Researcher: The target is bacterial serine hydroxymethyltransferase: MLRTLASELISHGFSIVSGGTDNHIVMVDLRSKNLTGKQFEKALEYVGITVNKNVIPDDPQSPFVTSGVRIGLTSISQRGLKEKEVIQIAGIMNKVAENIDNKEVLDECKAEAQELISKFPLYPEGYFED

The starting minibinder is: GEKEREELLEELVKETREKLESLKYKIKNKPEDREFYEMRYEVTYEGLEDAIKNRQISLLQMLLAN

Co-folded model of the target and the binder:
């Protein structure tokens, strides 16, 4: 799962920061995409993908902006997502990164992400109902 | 030089403020797209404040390019 996400992001031209913890976290250096961590975090939040801005080694940006994001894989594993869905998520992330000011494209990304996530809820339908 | 750098910084700040005003107009006049434009406004506003504080030309260039 972790290597699949990292490998797919690399195939889209993202840079991956080595040397973080190896447990369910991917750290991305956004300078190759000319984006800040804050920009990408907020755009992905808009489409329904949760990441967190994070400083990278020798980051030229302040801690409030950052040049990277970290992606936690724990909820992906808990939802039951597999390699196919991780590949799709990486594709959506790249589409957002390359179209960050394009509302129509981000709305398409939002619809695709929502459809994907709806198939893999953390709690099955009816879990909290009685 | 430093004078050219200061002039570029001032121009980029001005352009970024103009972008913020354009986003405010879209928020008011395109209510069905408000969530998107509010997100763009927030990112641009916070980045501008940080760029002014830290005098970061490159951050402003990134905000205006995106």
């Amino acid at each position: 799962m972790l290597r699949t996400l990292a490998s797919e992001l690399i195939s889209h031209g993202f840079s991956i920061v080595s040397g973080g913890t190896d447990n369910h976290i991917v750290m991305v250096d956004l300078r190759s995409k000319n984006l800040t961590g804050k920009q990408f975090e907020k755009a992905l939040e808009y489409v329904g993908i949760t990441v967190n801005k994070n400083v990278i080694p020798d980051d030229p940006q302040s801690p409030f902006v950052t040049s990277g994001v970290r992606i936690g894989l724990t909820s992906i594993s808990q939802r039951g997502l597999k390699e196919k869905e991780v590949i799709q998520i990486a594709g959506i992330m790249n589409k957002v990164a390359e179209n960050i000011d394009n509302k129509e494209v981000l709305d398409e990304c939002k619809a695709e992400a929502q459809e994907l996530i709806s198939k893999f809820p953390l709690y099955p339908e009816g879990y909290f109902e009685d | 030089g430093e004078k050219e750098r200061e002039e570029l910084l001032e121009e980029l700040v001005k352009e970024t403020r103009e972008k913020l005003e354009s986003l405010k107009y879209k928020i008011k006049n395109k209510p069905e797209d408000r969530e998107f434009y509010e997100m763009r406004y927030e990112v641009t506003y916070e980045g501008l404040e940080d760029a002014i504080k830290n005098r970061q030309i490159s951050l402003l260039q990134m905000l205006l390019a995106n």

Modeller: All the structures and binding effects here are computed, and none is measured.

Researcher: The first trial is R40K. In the binder's second helix, R40 packs against the target's D101 and forms a salt bridge with it. What happens with lysine?

Modeller: It comes out behind the starting design in the prediction, and the complex has no reliable pose. Lysine keeps the positive charge, so the likely loss is arginine's reach and its broad guanidinium group, which pairs well with a carboxylate.

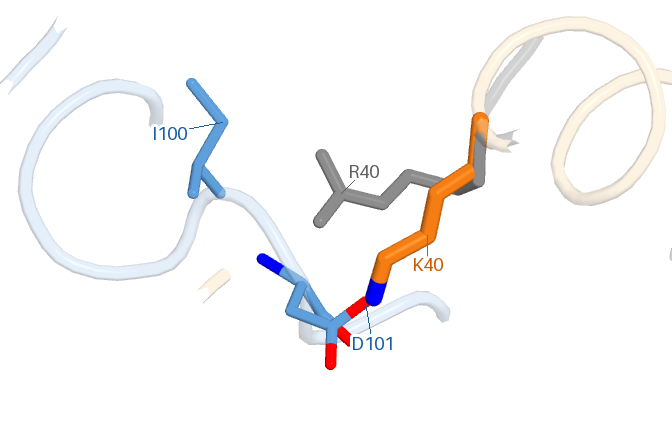
R40K overlaid on the earlier pose near target I100 and D101, with the old side chain gray, the new one orange and target residues blue. Here and below, any dashes link polar atoms that lie close in one sampled model; the discussion ignores those that don't recur across predictions.

Researcher: What about E35Q? Binder E35, in the same helix, lies against target Y46 and makes a salt bridge with K110.

Modeller: That is predicted to diminish binding sharply, leaving the binder's placement uncertain. Glutamine is nearly the same size but neutral, which suggests that the charge facing target K110 matters.

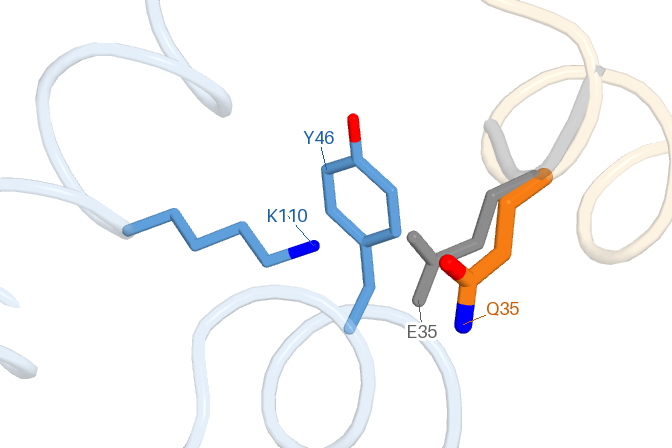
E35Q overlaid on the earlier pose, with target Y46 and K110.

Researcher: N66S changes the binder's C-terminal residue, which hydrogen-bonds to the backbone of target N34 and rests on I100. How does it fare?

Modeller: It is superior by the score and becomes the running best. Serine hydrogen-bonds to target Q39 instead, and binder K19 gains a salt bridge with target D101. The smaller residue may let the binder settle a little differently.

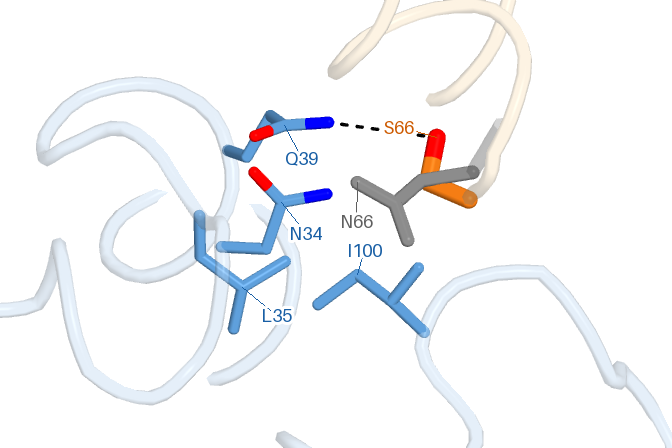
N66S with target N34, L35, Q39 and I100.

Researcher: With S66 in place, what does E42R do? Binder E42, in the second helix, forms a salt bridge with target K42.

Modeller: It is expected to hurt badly, and no dependable pose emerges. Reversing the charge probably turns an attraction into repulsion from the target's lysine.

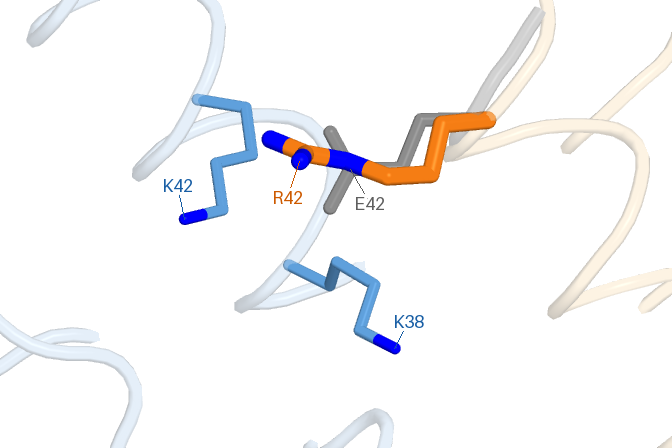
E42R with target K38 and K42.

Researcher: And M39R? Binder M39, also in that helix, packs against K42, A43 and Y46 on a target helix.

Modeller: The variant falls far behind in the prediction, without a settled binding position. Methionine offers a flexible, nonpolar surface, whereas arginine would probably crowd that patch and bring a positive charge close to target K42.

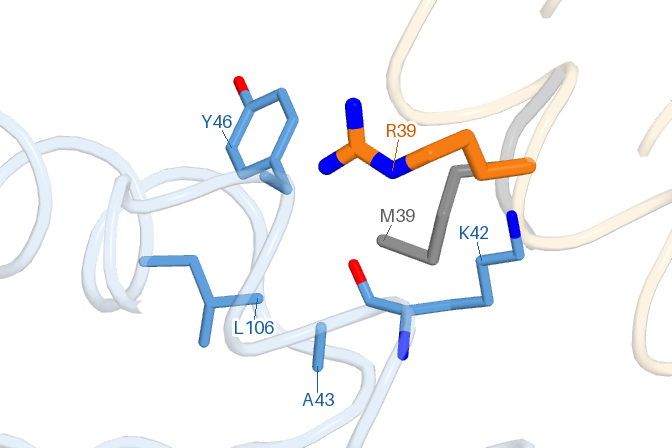
M39R overlaid on the earlier pose, with target K42, A43, Y46 and L106.

Researcher: Take E35Q/L59V. Binder E35 contacts target Y46 and K110, while L59, in the third helix, only grazes target T36, Q61 and V65.

Modeller: The pair is far inferior by the score, and its pose is unreliable. E35Q alone already carries a large predicted penalty, so this says little about valine at binder position 59.

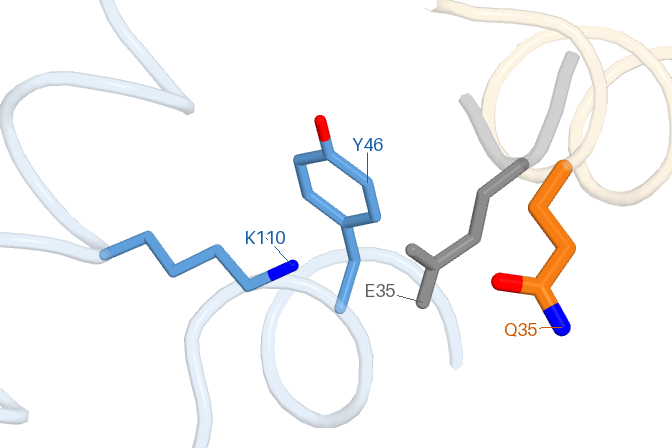
E35Q overlaid on the earlier pose, beside target Y46 and K110.

Researcher: What does Y37H do? Binder Y37 sits in the second helix and just brushes target K103.

Modeller: Predicted binding drops steeply, with no clear placement on the target. So light a contact hardly explains that. The larger tyrosine ring may help hold the binder's own helices together.

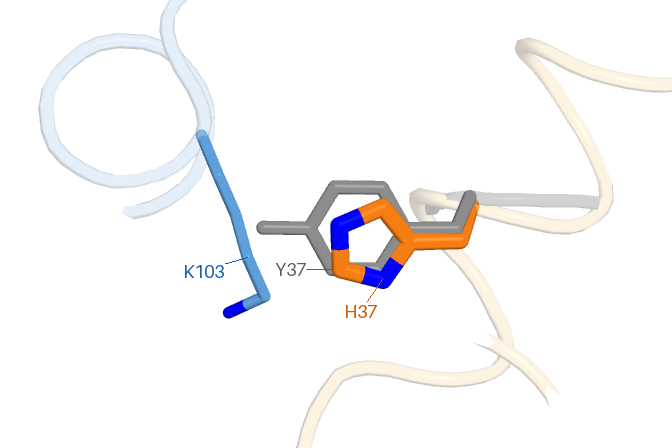
Y37H with target K103.

Researcher: How about D33E? In the loop before the binder's second helix, D33 packs against target K103 and forms a salt bridge with it.

Modeller: It comes out well behind in the prediction, and the pose becomes uncertain. The charge is unchanged, so perhaps the longer side chain fits poorly or alters the loop's preferred shape.

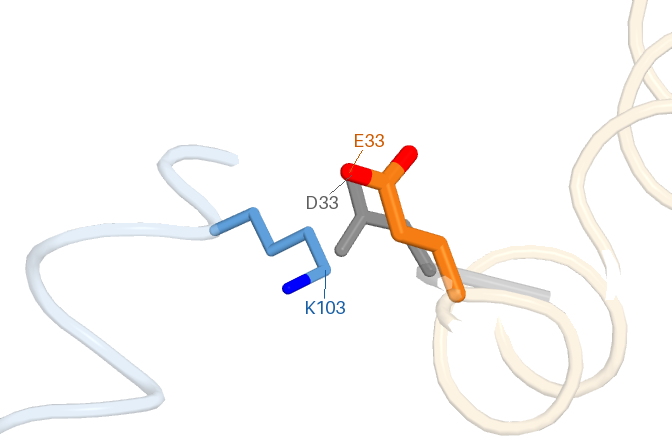
D33E with target K103.

Researcher: Consider E11K/E46S. Binder E11, in the first helix, has no lasting target contact, while E46, in the second, makes a salt bridge with target K38.

Modeller: Together they are predicted to boost binding, and both enter the running best. Binder S46 hydrogen-bonds to target K38, while K11 makes no stable contact. A small polar group seems enough to engage that lysine, though neither mutation can be credited separately.

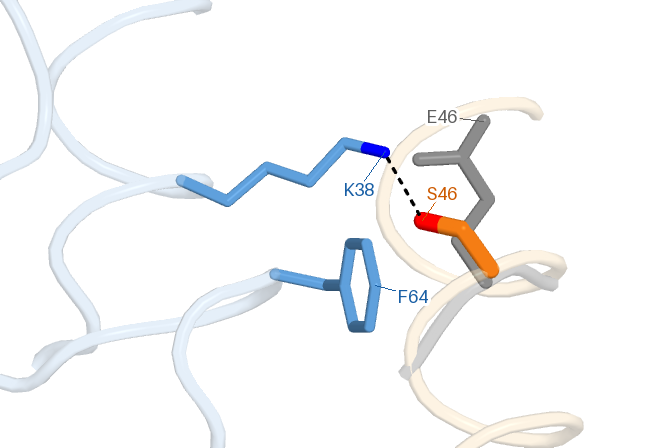
E46S with target K38 and F64.

Researcher: What happens with F36M? From the second helix, binder F36 packs against target Y46, D101, N102, K103 and L106.

Modeller: It is expected to hurt a great deal, and the binder has no convincing pose. A broad, rigid ring probably fills the space between these target residues better than a slender methionine can.

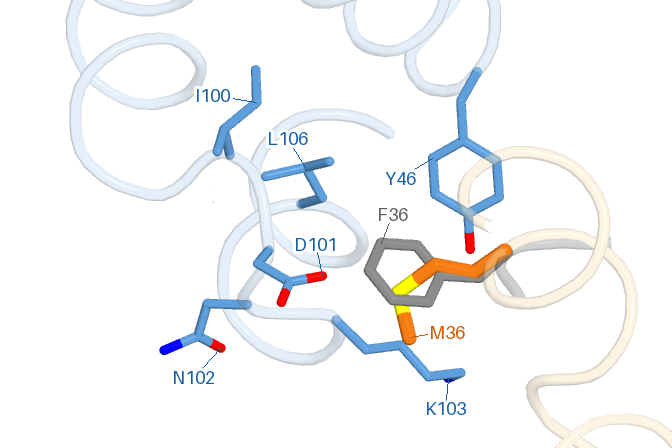
F36M overlaid on the earlier pose, with target Y46, I100, D101, N102, K103 and L106.

Researcher: And E15I/D33G? Binder E15, in the first helix, makes no consistent target contact, and D33 still packs and pairs with target K103.

Modeller: This pair comes out ahead in the prediction and is carried forward. Binder I15 has no lasting contact either, and G33 only skims target K103, so that salt bridge appears dispensable here. Given the D33E result, loop shape may matter more than charge, and glycine allows unusual backbone angles. The gain could also come from I15.

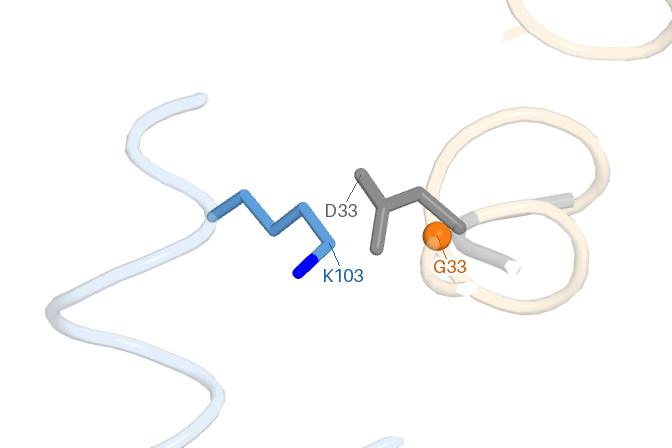
D33G with target K103.

Researcher: L9F/K26D changes two residues in the binder's first helix, neither in steady contact with the target. What is the result?

Modeller: It is much inferior by the score. The new residues make no regular target contacts either, so the interface offers no explanation. The added bulk or reversed charge might disturb the binder's fold.

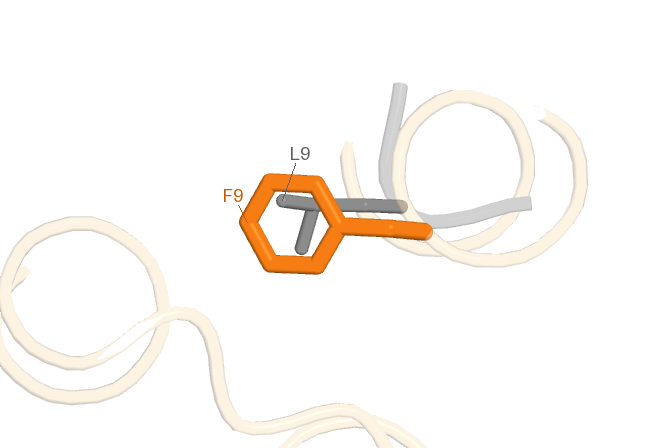
L9F, with no target residue close enough to draw.

Researcher: What about Y45K? Binder Y45 is in the second helix and has no persistent contact with the target.

Modeller: The prediction is essentially unchanged, so the running best keeps tyrosine. Lysine does not engage the target either, which may be why the swap is tolerated.

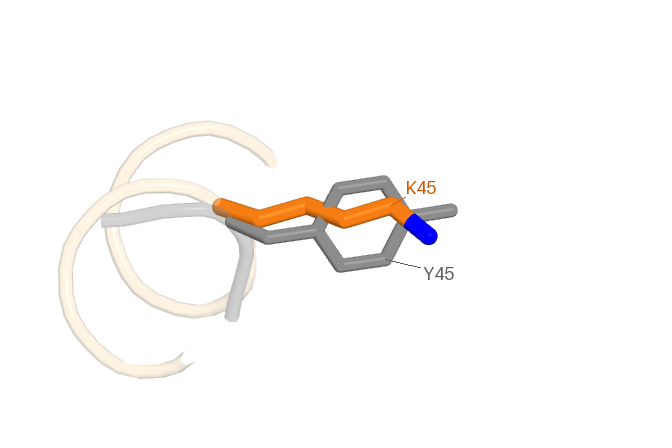
Y45K, with no target residue within drawing range.

Researcher: How does Q56S fare? In the loop before the binder's third helix, Q56 hydrogen-bonds to target Q61.

Modeller: It is expected to help, and it joins the running best. Serine holds no steady target contact, so the contacts do not account for the gain. It may simply suit the loop better.

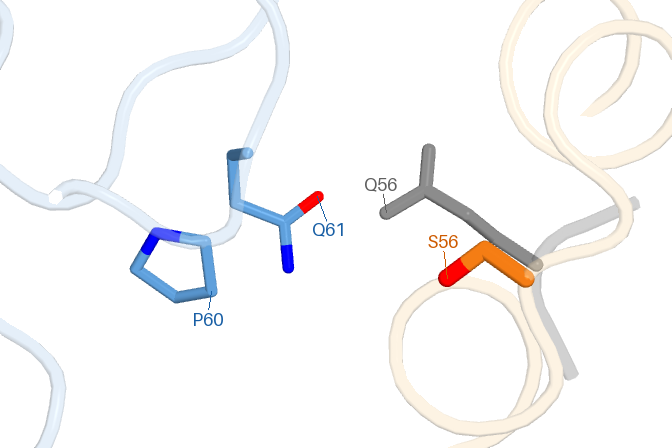
Q56S with target P60 and Q61.

Researcher: Take G33S/E42P. Binder G33 lightly touches target K103, and binder E42 has its salt bridge with target K42.

Modeller: The prediction puts it far behind, with no trustworthy pose. Proline removes the charge and tends to break helices, making it the likelier cause, but serine could also restrict the loop.

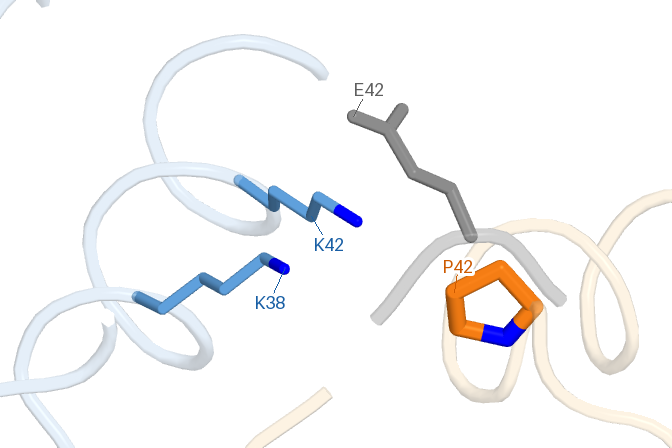
E42P with target K38 and K42.

Researcher: What does R40F/V43Y do? Binder R40 packs and pairs with target D101, while V43, a helical turn away, nestles against target Q39 and K42.

Modeller: It is predicted to diminish binding greatly, and the binder's position is unresolved. Phenylalanine cannot form the salt bridge, and tyrosine may be too large for valine's spot. Their separate effects are unknown.

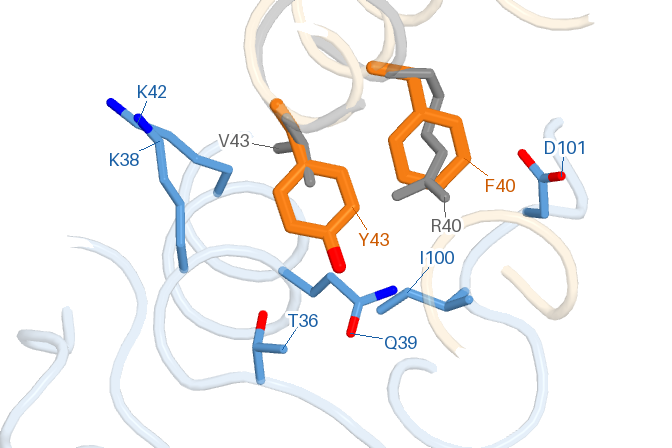
R40F/V43Y overlaid on the earlier pose, with target T36, K38, Q39, K42, I100 and D101.

Researcher: And L59Q? Binder L59, in the third helix, now packs against target V65.

Modeller: It is far inferior by the score. Glutamine hydrogen-bonds to target Q61, but the packing on V65 is gone. A polar bond at the surface apparently makes a poor substitute for that hydrophobic contact.

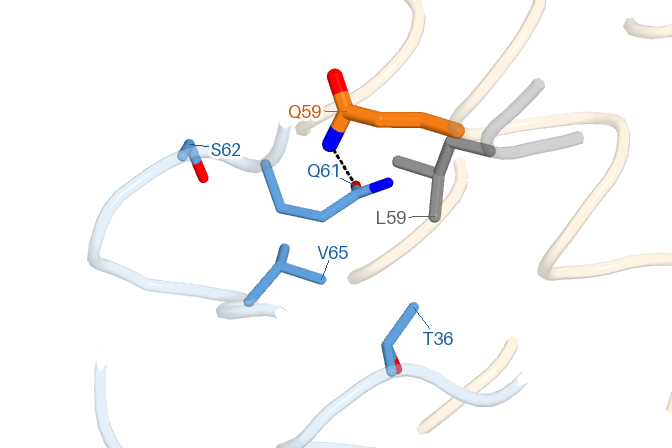
L59Q with target T36, Q61, S62 and V65.

Researcher: Which design is best overall?

Modeller: The one carrying E11K/E15I/D33G/E46S/Q56S/N66S. It comes out far ahead of the start in the prediction, with a confidently modelled interface. Its sequence is: GEKEREELLEKLVKITREKLESLKYKIKNKPEGREFYEMRYEVTYSGLEDAIKNRSISLLQMLLAS

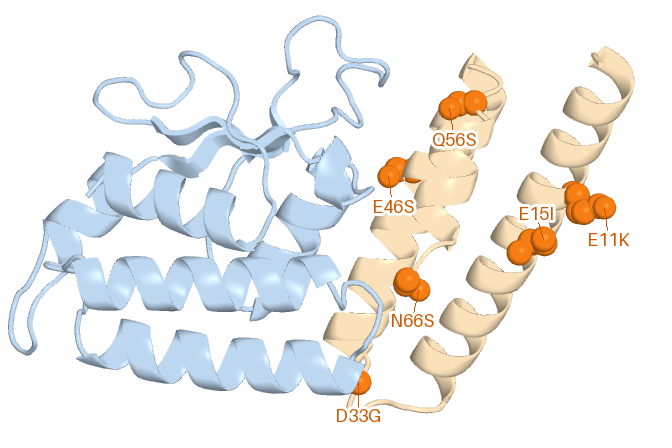
The whole final complex, with the target pale blue, the binder pale orange and side chains that differ from the start as orange spheres.

Researcher: What does this target want from a binder?

Modeller: The predictions favor an interface carried mainly by the binder's second helix. It needs an aromatic ring at F36, between target Y46 and residues D101 to L106, and a nonpolar M39 against target K42, A43 and Y46. Binder Y37 is also worth keeping, and the compact V43 probably is too. Around these, the favored charges are binder E35 facing target K110, binder E42 facing target K42, and binder R40 facing target D101, where lysine is a poorer substitute.

Further along, the predictions favor hydrophobic L59 on target V65. Binder D50 contacts target S62 and V65, and binder M62 covers target N34, L35 and T36, though neither position is varied. Small residues appear to suit binder positions 33, 46, 56 and 66, with only the last two isolated by single mutations. In the best design, binder S46 hydrogen-bonds to target K38, and binder S66 rests on target I100.

The predictions argue against removing or reversing the key charges, putting polar groups on the hydrophobic contacts, and probably placing proline in the main helix. Even conservative swaps and mutations away from the target can carry a large predicted cost.